Designing a minibinder against a Bosea anti-sigma factor

An arginine in a target loop, followed by a leucine and a histidine, gives this site its most distinctive feature: positive charge beside a greasy patch. The target is an anti-sigma factor from an unclassified Bosea, possibly just one domain of it, and the binder has 86 residues. All structures and binding effects here come from computation rather than measurement.

Target sequence: MTGSARDTLLARDLLSAHLRSLQQESPIQVASSDAHTVKPWFAGKVDFSPEVRDLAAQGYPLLGGRLDTIAGRRVGVLVYKRRLHLINVFAWASDAPDTAPALTKRNGYNLLSWTRGGVVYTAVSDLDGDELKQLSQML

Starting binder: MLSEENRRLLRRFRRFRRRAKAKYPGVRVSYRLVGPDDPLSNGYPGVVIHPLNLFEVAPEFREEFEEIRRALDRRYEEFERERRAR

Here is the predicted structure of the unmutated complex.
């Protein structure tokens, strides 16, 4: 499978997971009201340590975290909001080098991907793309 | 309890969805009510709309969807300003 075909399937899977989370009773398994516990909650559940920051003062409150499955692999999800827009930041370990955020659009949703410190992050939301980039810069 | 303006916006969205489905039966666009217990709402009773496949299947309806979404976002922002001022 070519890299372009794999990227298309990955984007589809990420969007599908995002849409499922919009319809569930809760998008989180650990609440950010215990903000100091979200990062350690991932320990022993994923094979990396995600960057976790509460950005409520910047207008992007952290609601919490969860585990999910993307393309057959366990991933961590940091769940933010901006106004009434849910933002899922999917995260998994990677050997890839650091990259700047790259935006793609699918069906009215923005998918913003970047790699930092051995972790691939992909933020998925119907939030405006520029506002989603602002979140990525503050994580 | 939804405010009168949020009820008007929900009625506008429902008419919009009906028109889009009539022209494009395969279109999927949805709404969800949020209440005080919803993590998205932070105590705000409101409406969230989701484009699902609308922008792909029925692109001519994109602008109207975005107008309704912006109006709903403004209602949330007004609520947040009033809450902070108390």
């Amino acid at each position: 499978m070519t890299g372009s075909a794999r990227d298309t399937l990955l984007a589809r899977d990420l969007l599908s997971a995002h849409l499922r989370s919009l319809q569930q009773e809760s998008p989180i398994q650990v609440a950010s009201s215990d903000a100091h516990t979200v990062k350690p909650w991932f320990a022993g559940k994923v094979d990396f340590s995600p960057e976790v920051r509460d950005l409520a003062a910047q207008g992007y409150p952290l609601l919490g975290g969860r585990l999910d499955t993307i393309a057959g692999r366990r991933v961590g999800v940091l769940v933010y909001k901006r106004r009434l827009h849910l933002i899922n930041v999917f995260a998994w370990a990677s050997d890839a080098p650091d990259t700047a955020p790259a935006l793609t659009k699918r069906n009215g949703y923005n998918l913003l991907s970047w790699t930092r410190g051995g972790v691939v992050y992909t933020a998925v939301s119907d939030l405006d793309g520029d506002e989603l980039k602002q979140l990525s810069q503050m994580l | 309890m939804l405010s009168e303006e949020n009820r008007r916006l929900l009625r506008r969205f429902r008419r919009f969805r009906r028109r889009a489905k009539a022209k494009y039966p395969g279109v999927r666009v949805s709404y969800r009510l949020v209440g005080p217990d919803d993590p998205l709402s932070n105590g705000y009773p409101g409406v969230v709309i989701h484009p699902l496949n609308l922008f792909e299947v029925a692109p001519e309806f994109r602008e109207e969807f975005e107008e309704i979404r912006r109006a709903l976002d403004r209602r949330y922002e007004e609520f947040e300003r009033e809450r902070r001022a108390r």

At the start, the binder's second helix faces target R83 and H85, while its strands and loops reach target L19, L22, K81, L84, L86 and N107 to Y109. Each round mutates the template, the best design so far, and is compared with it.

Round 1. With F55L, the binder is predicted to bind about as tightly as before. In a binder loop, F55 rests against target G108, and leucine touches both G108 and N107. An aromatic ring seems dispensable here. The template stays.

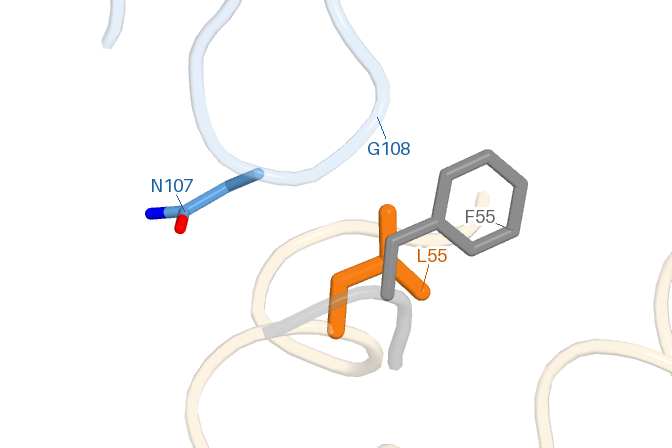
F55L beside target N107 and G108, with the old side chain gray, the new one orange and target residues blue. These views use one predicted model apiece and draw its polar contacts as dashes; the discussion ignores those that don't recur across predictions.

Round 2. P39D and E77R together are predicted to bind more weakly, and neither is kept. Loop residue P39 only grazes target P27, L63 and K81, whereas E77, on the second helix, forms a salt bridge with target R83. The variant has no reliable pose. Arginine facing arginine could repel, but aspartate may also suit its largely nonpolar surroundings poorly.

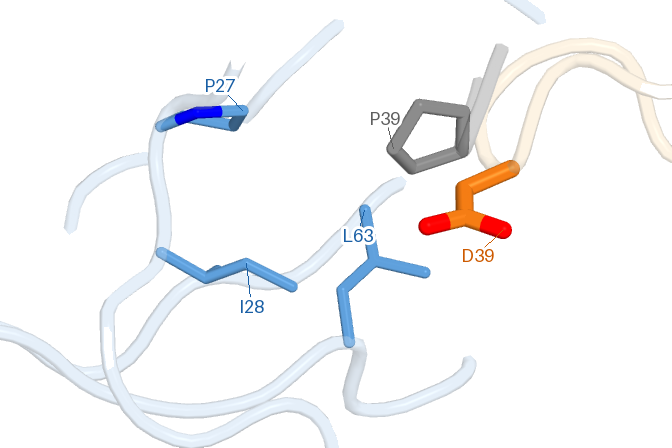
P39D with target P27, I28 and L63.

Round 3. N42D with E56Q leaves predicted binding essentially unchanged. Both lie in binder loops: position 42 still only brushes target K81, and glutamine lies against target N107 as glutamate did. Neither charge change creates a new contact, and both are dropped.

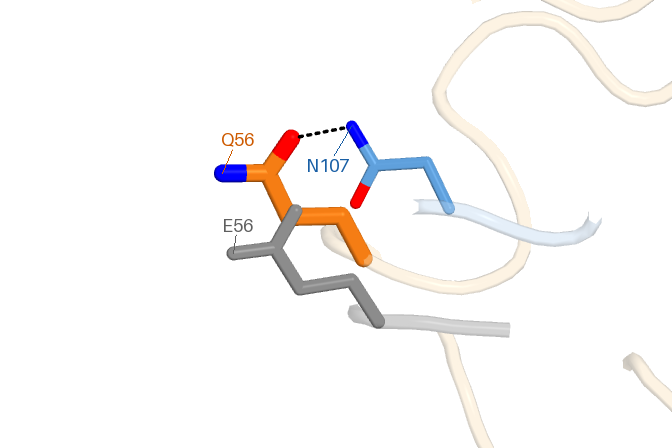
E56Q beside target N107.

Round 4. D73E and R83A, both on the binder's second helix, are predicted to bind much like the template, which stays. Binder position 83 has no steady target contact either way. The longer E73 keeps the hydrogen bond to target H85 but loses the salt bridge to target R83. E77 loses its bridge too, and Y76 its bond to target K81, while binder R32 gains one to the backbone of target E25. The salt bridges thus appear not to be indispensable.

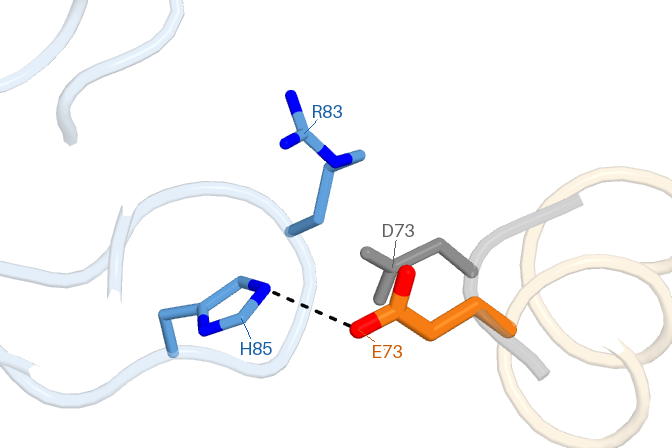
D73E with target R83 and H85.

Round 5. V48M is predicted to bind more tightly and becomes the template. On the second strand, valine and methionine both pack against target L84, and binder V34 now joins them, although L40 loses its packing on target K81 and E56 on target N107. A longer, flexible nonpolar side chain may fit better around the leucine.

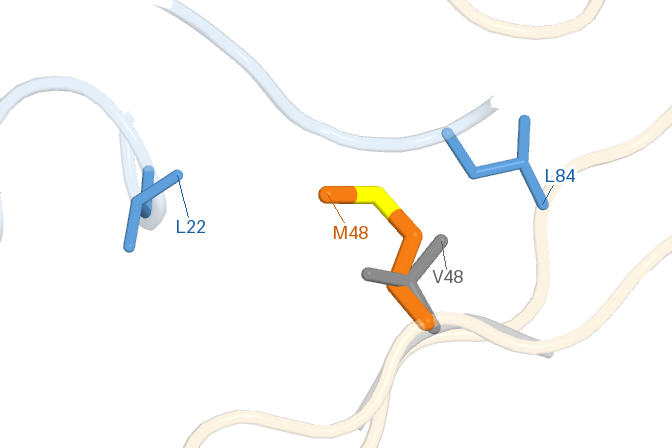
V48M with target L22 and L84.

Round 6. L40M gives a design predicted to bind more tightly, and it is carried forward. In this loop, leucine hydrogen-bonds through its backbone to target K81 and packs against L86. Methionine keeps both and also reaches target K81, L84 and H85 with its side chain, probably because an unbranched chain can follow this surface more closely.

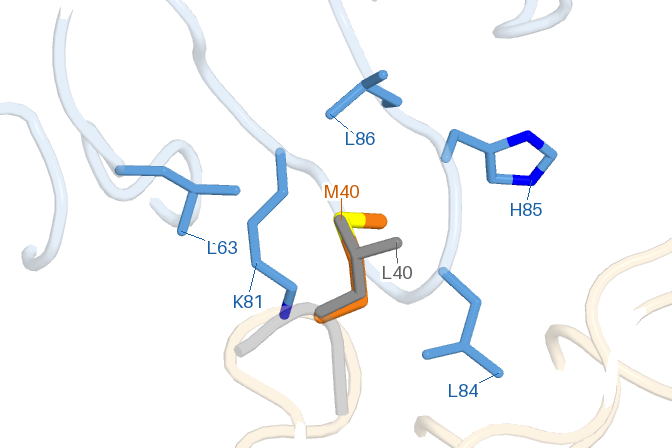
L40M among target L63, K81, L84, H85 and L86.

Round 7. The D73K variant is predicted to bind far more weakly and is discarded. In the template, D73 packs against target R83 and H85, with a salt bridge to the first and a hydrogen bond to the second. With lysine, no dependable pose emerges. Since glutamate was tolerated without the bridge, the likelier trouble is positive charge beside R83, or loss of the acceptor for H85.

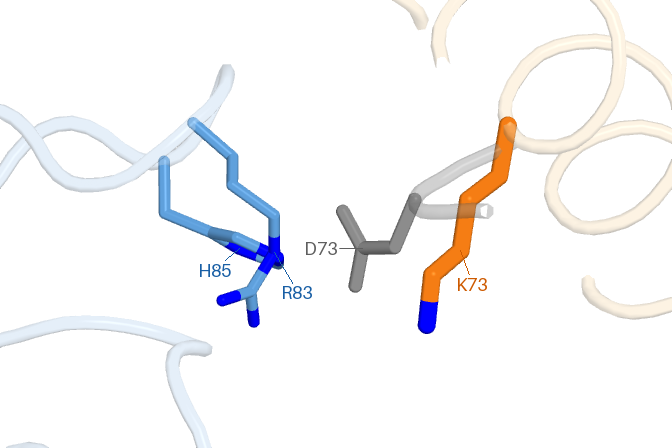
D73K with target R83 and H85.

Round 8. Combining N42D and M48N, the binder is predicted to bind more weakly, so the template stands. D42 again scarcely meets target K81. N48 still touches target L84, but binder M40 slips off target H85. A polar amide against leucine is the more plausible cause, as N42D appeared in a neutral pair in round 3.

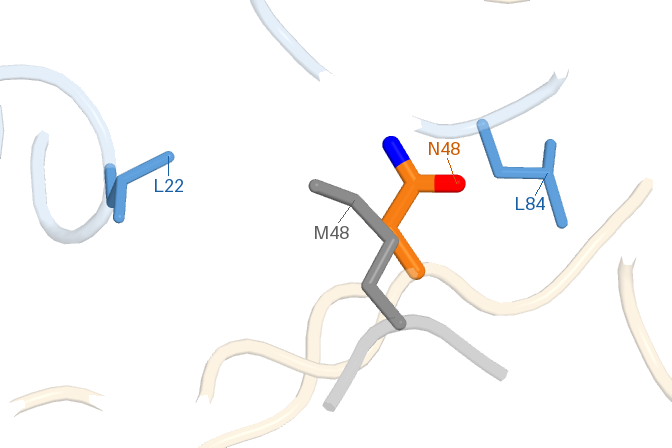
M48N with target L22 and L84.

Round 9. M48V plus F55Y is predicted to bind more weakly, and the pair is set aside. Valine still meets target L84, and tyrosine covers target N107 and G108 as phenylalanine does. Binder R69 trades its backbone-directed hydrogen bond to target D126 for packing, and D73 stops packing on target H85. Undoing round 5 could explain the loss, though tyrosine's share is not isolated.

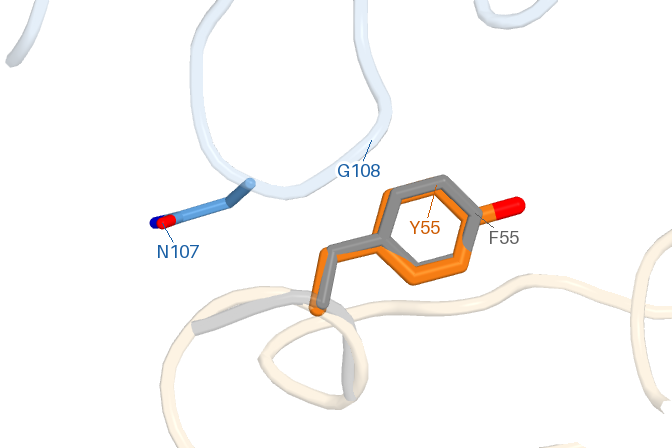
F55Y with target N107 and G108.

Round 10. M48N with D73F is predicted to bind far more weakly, and neither mutation survives. No trustworthy pose remains to inspect. Chemically, the pair puts a polar group where methionine met target L84, and a bulky ring where aspartate bonded to target R83 and H85. Both mismatches may contribute.

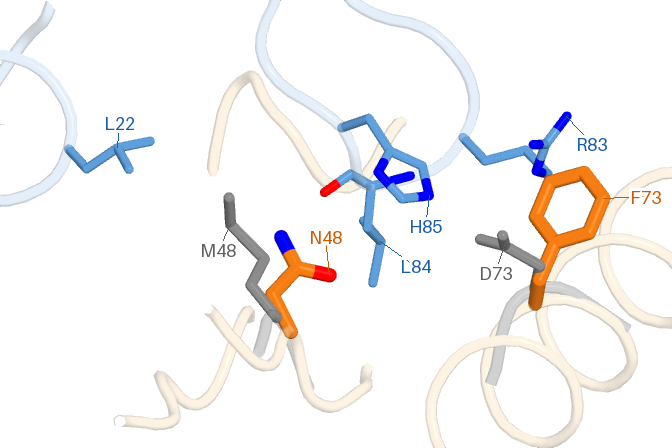
D73F and M48N, laid onto the template's pose, with target L22, R83, L84 and H85.

Round 11. F55Y and R69M yield a binder predicted to bind more tightly, and both enter the template. Y55 keeps the contacts with target N107 and G108. On the second helix, R69 packed against target H85 and made a salt bridge and hydrogen bond with D126, yet methionine hardly reaches either. Binder L52 gains a backbone hydrogen bond to target Y109, while M40 leaves H85. These contacts do not clearly explain the gain, and neither mutation can take sole credit.

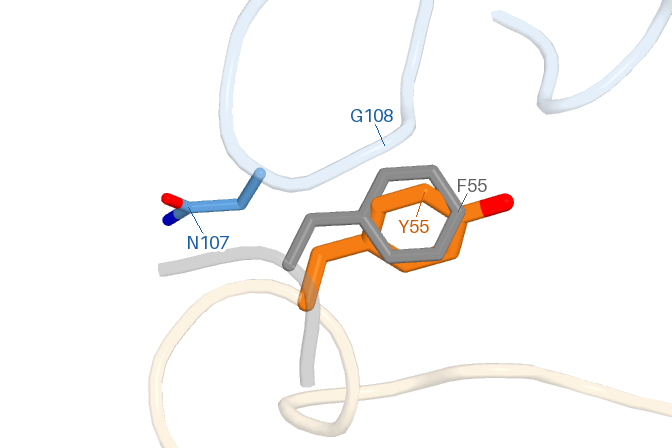
F55Y next to target N107 and G108.

Round 12. With N6D and P51S, the design is predicted to bind far more tightly and becomes the template. Position 6, on the first helix, makes no steady target contact. On the second strand, P51 packed against target Y109 and D126, whereas S51 forms a backbone hydrogen bond to Y109 as L52 loses its own. Binder R32 now bonds to the backbone of target L22, S41 bonds to K81 and M40 regains H85, though Y44 leaves L84. Serine has the backbone NH that proline lacks, making it the likelier contributor, but it is not tested alone.

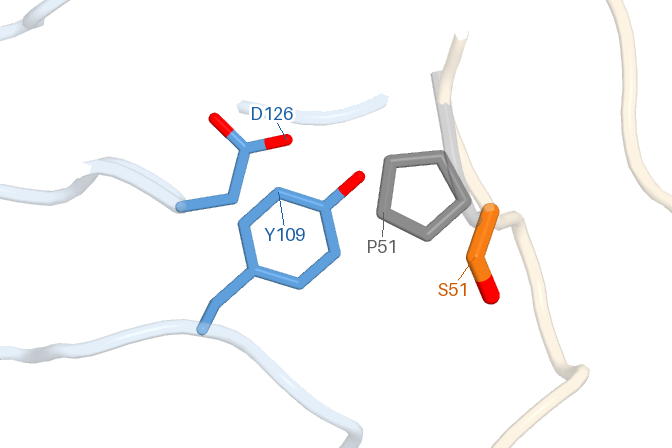
P51S with target Y109 and D126.

Round 13. Reverting with M40L, the binder is predicted to bind more weakly, so methionine stays. Leucine retains the backbone bond to target K81 but gives up the packing on K81, L84, H85 and L86. Binder Y44 returning to L84 and R32 bonding to target E25 apparently cannot compensate. This agrees with round 6.

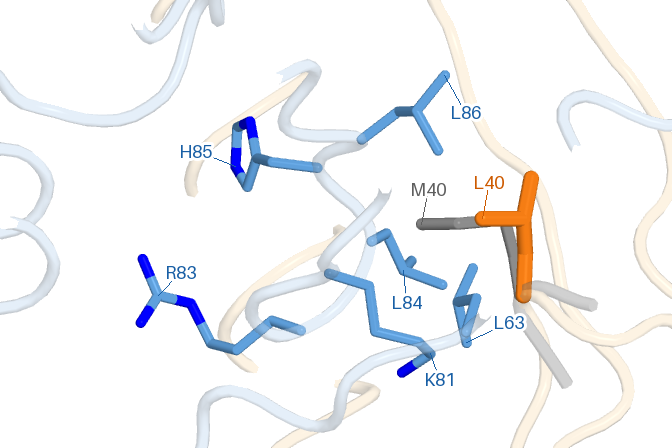
M40L among target L63, K81, R83, L84, H85 and L86.

Round 14. S51Y is predicted to bind far more weakly and is rejected. Tyrosine keeps the backbone bond to target Y109, adds a hydrogen bond to the G108 backbone, and packs against G108, Y109 and D126. Elsewhere, binder S41 loses its bond to target K81, D73 its bond to the L84 backbone, and M69 its packing on H85. The large ring may shift the whole binder, so that local gains cost contacts farther away.

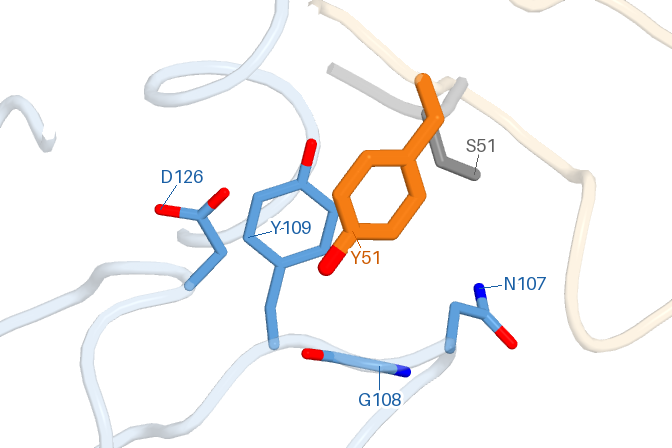
S51Y with target N107, G108, Y109 and D126.

Round 15. E77D makes no appreciable difference to predicted binding and is not adopted. The shorter acid still packs against target R83 and forms the salt bridge, although hydrogen bonds from binder R32, S41 and D73 lapse. Either length appears to serve.

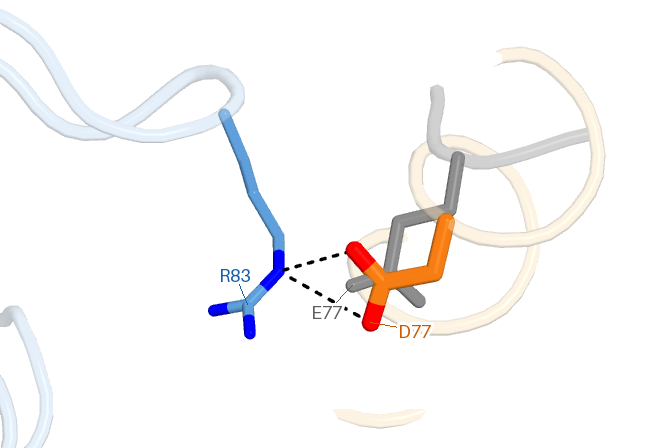
E77D facing target R83.

Round 16. For E56D, predicted binding holds about level, and the template is retained. Glutamate lies against target N107, which the shorter aspartate only skims, and binder D73 loses its bond to the target L84 backbone. This loop contact seems to contribute little.

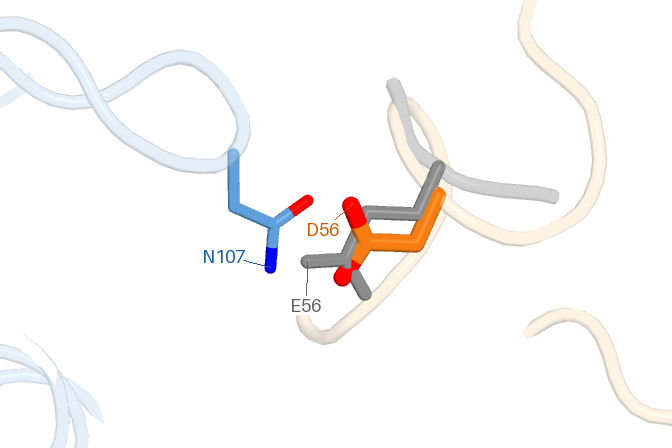
E56D near target N107.

Round 17. R32Q paired with N53S is predicted to bind more weakly, and both are left behind. On the first strand, R32 hydrogen-bonds to the backbone of target L22 and packs against Q24, while glutamine just brushes L22. In the loop, N53's faint contact with target N107 disappears, as does L52's backbone bond to it. Losing arginine's reach is a plausible cause, but the two effects cannot be separated.

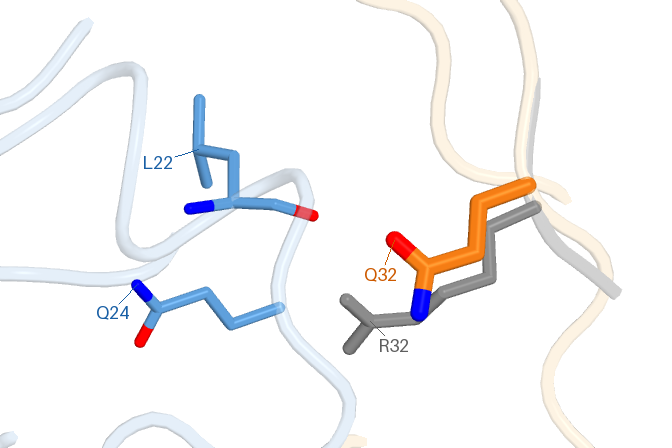
R32Q with target L22 and Q24.

The best design comes from round 12 and carries N6D, L40M, V48M, P51S, F55Y and R69M. It is predicted to bind far more tightly than the start, with a confidently modelled interface.

Final binder: MLSEEDRRLLRRFRRFRRRAKAKYPGVRVSYRLVGPDDPMSNGYPGVMIHSLNLYEVAPEFREEFEEIMRALDRRYEEFERERRAR

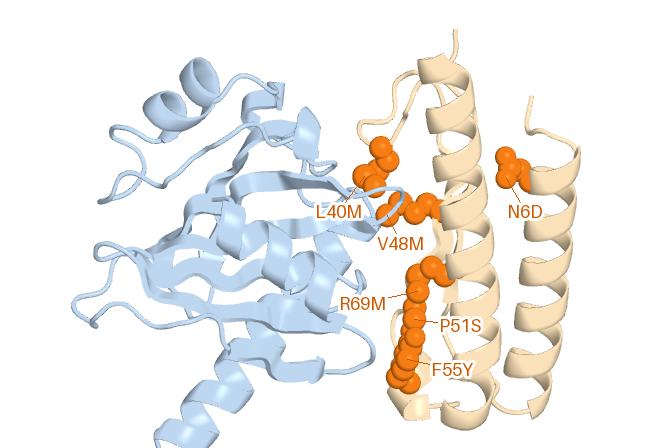
The final complex, with the target pale blue, the binder pale orange and side chains that differ from the start as orange spheres.

The predictions favor a binder that embraces the target's K81 to L86 segment. Methionine at binder position 40 spreads across it, and Y76 meets K81, R83 and L84. Methionine is also favored at 48, although its contact with L84 is not steady in the final model. Facing target R83 and H85, positions 73 and 77 suit acids of either length.

Along target N107 to Y109, the predictions favor a small residue with a free backbone NH at binder position 51, while 55 and 56 are more forgiving. Binder R32, H50 and L52 hold the region around target L19 and L22, though only R32 was varied. Avoid positive charge facing target R83 and bulk at 51 and, on the less direct evidence of paired mutations, a ring at 73, a polar residue at 48 or a shorter side chain at 32.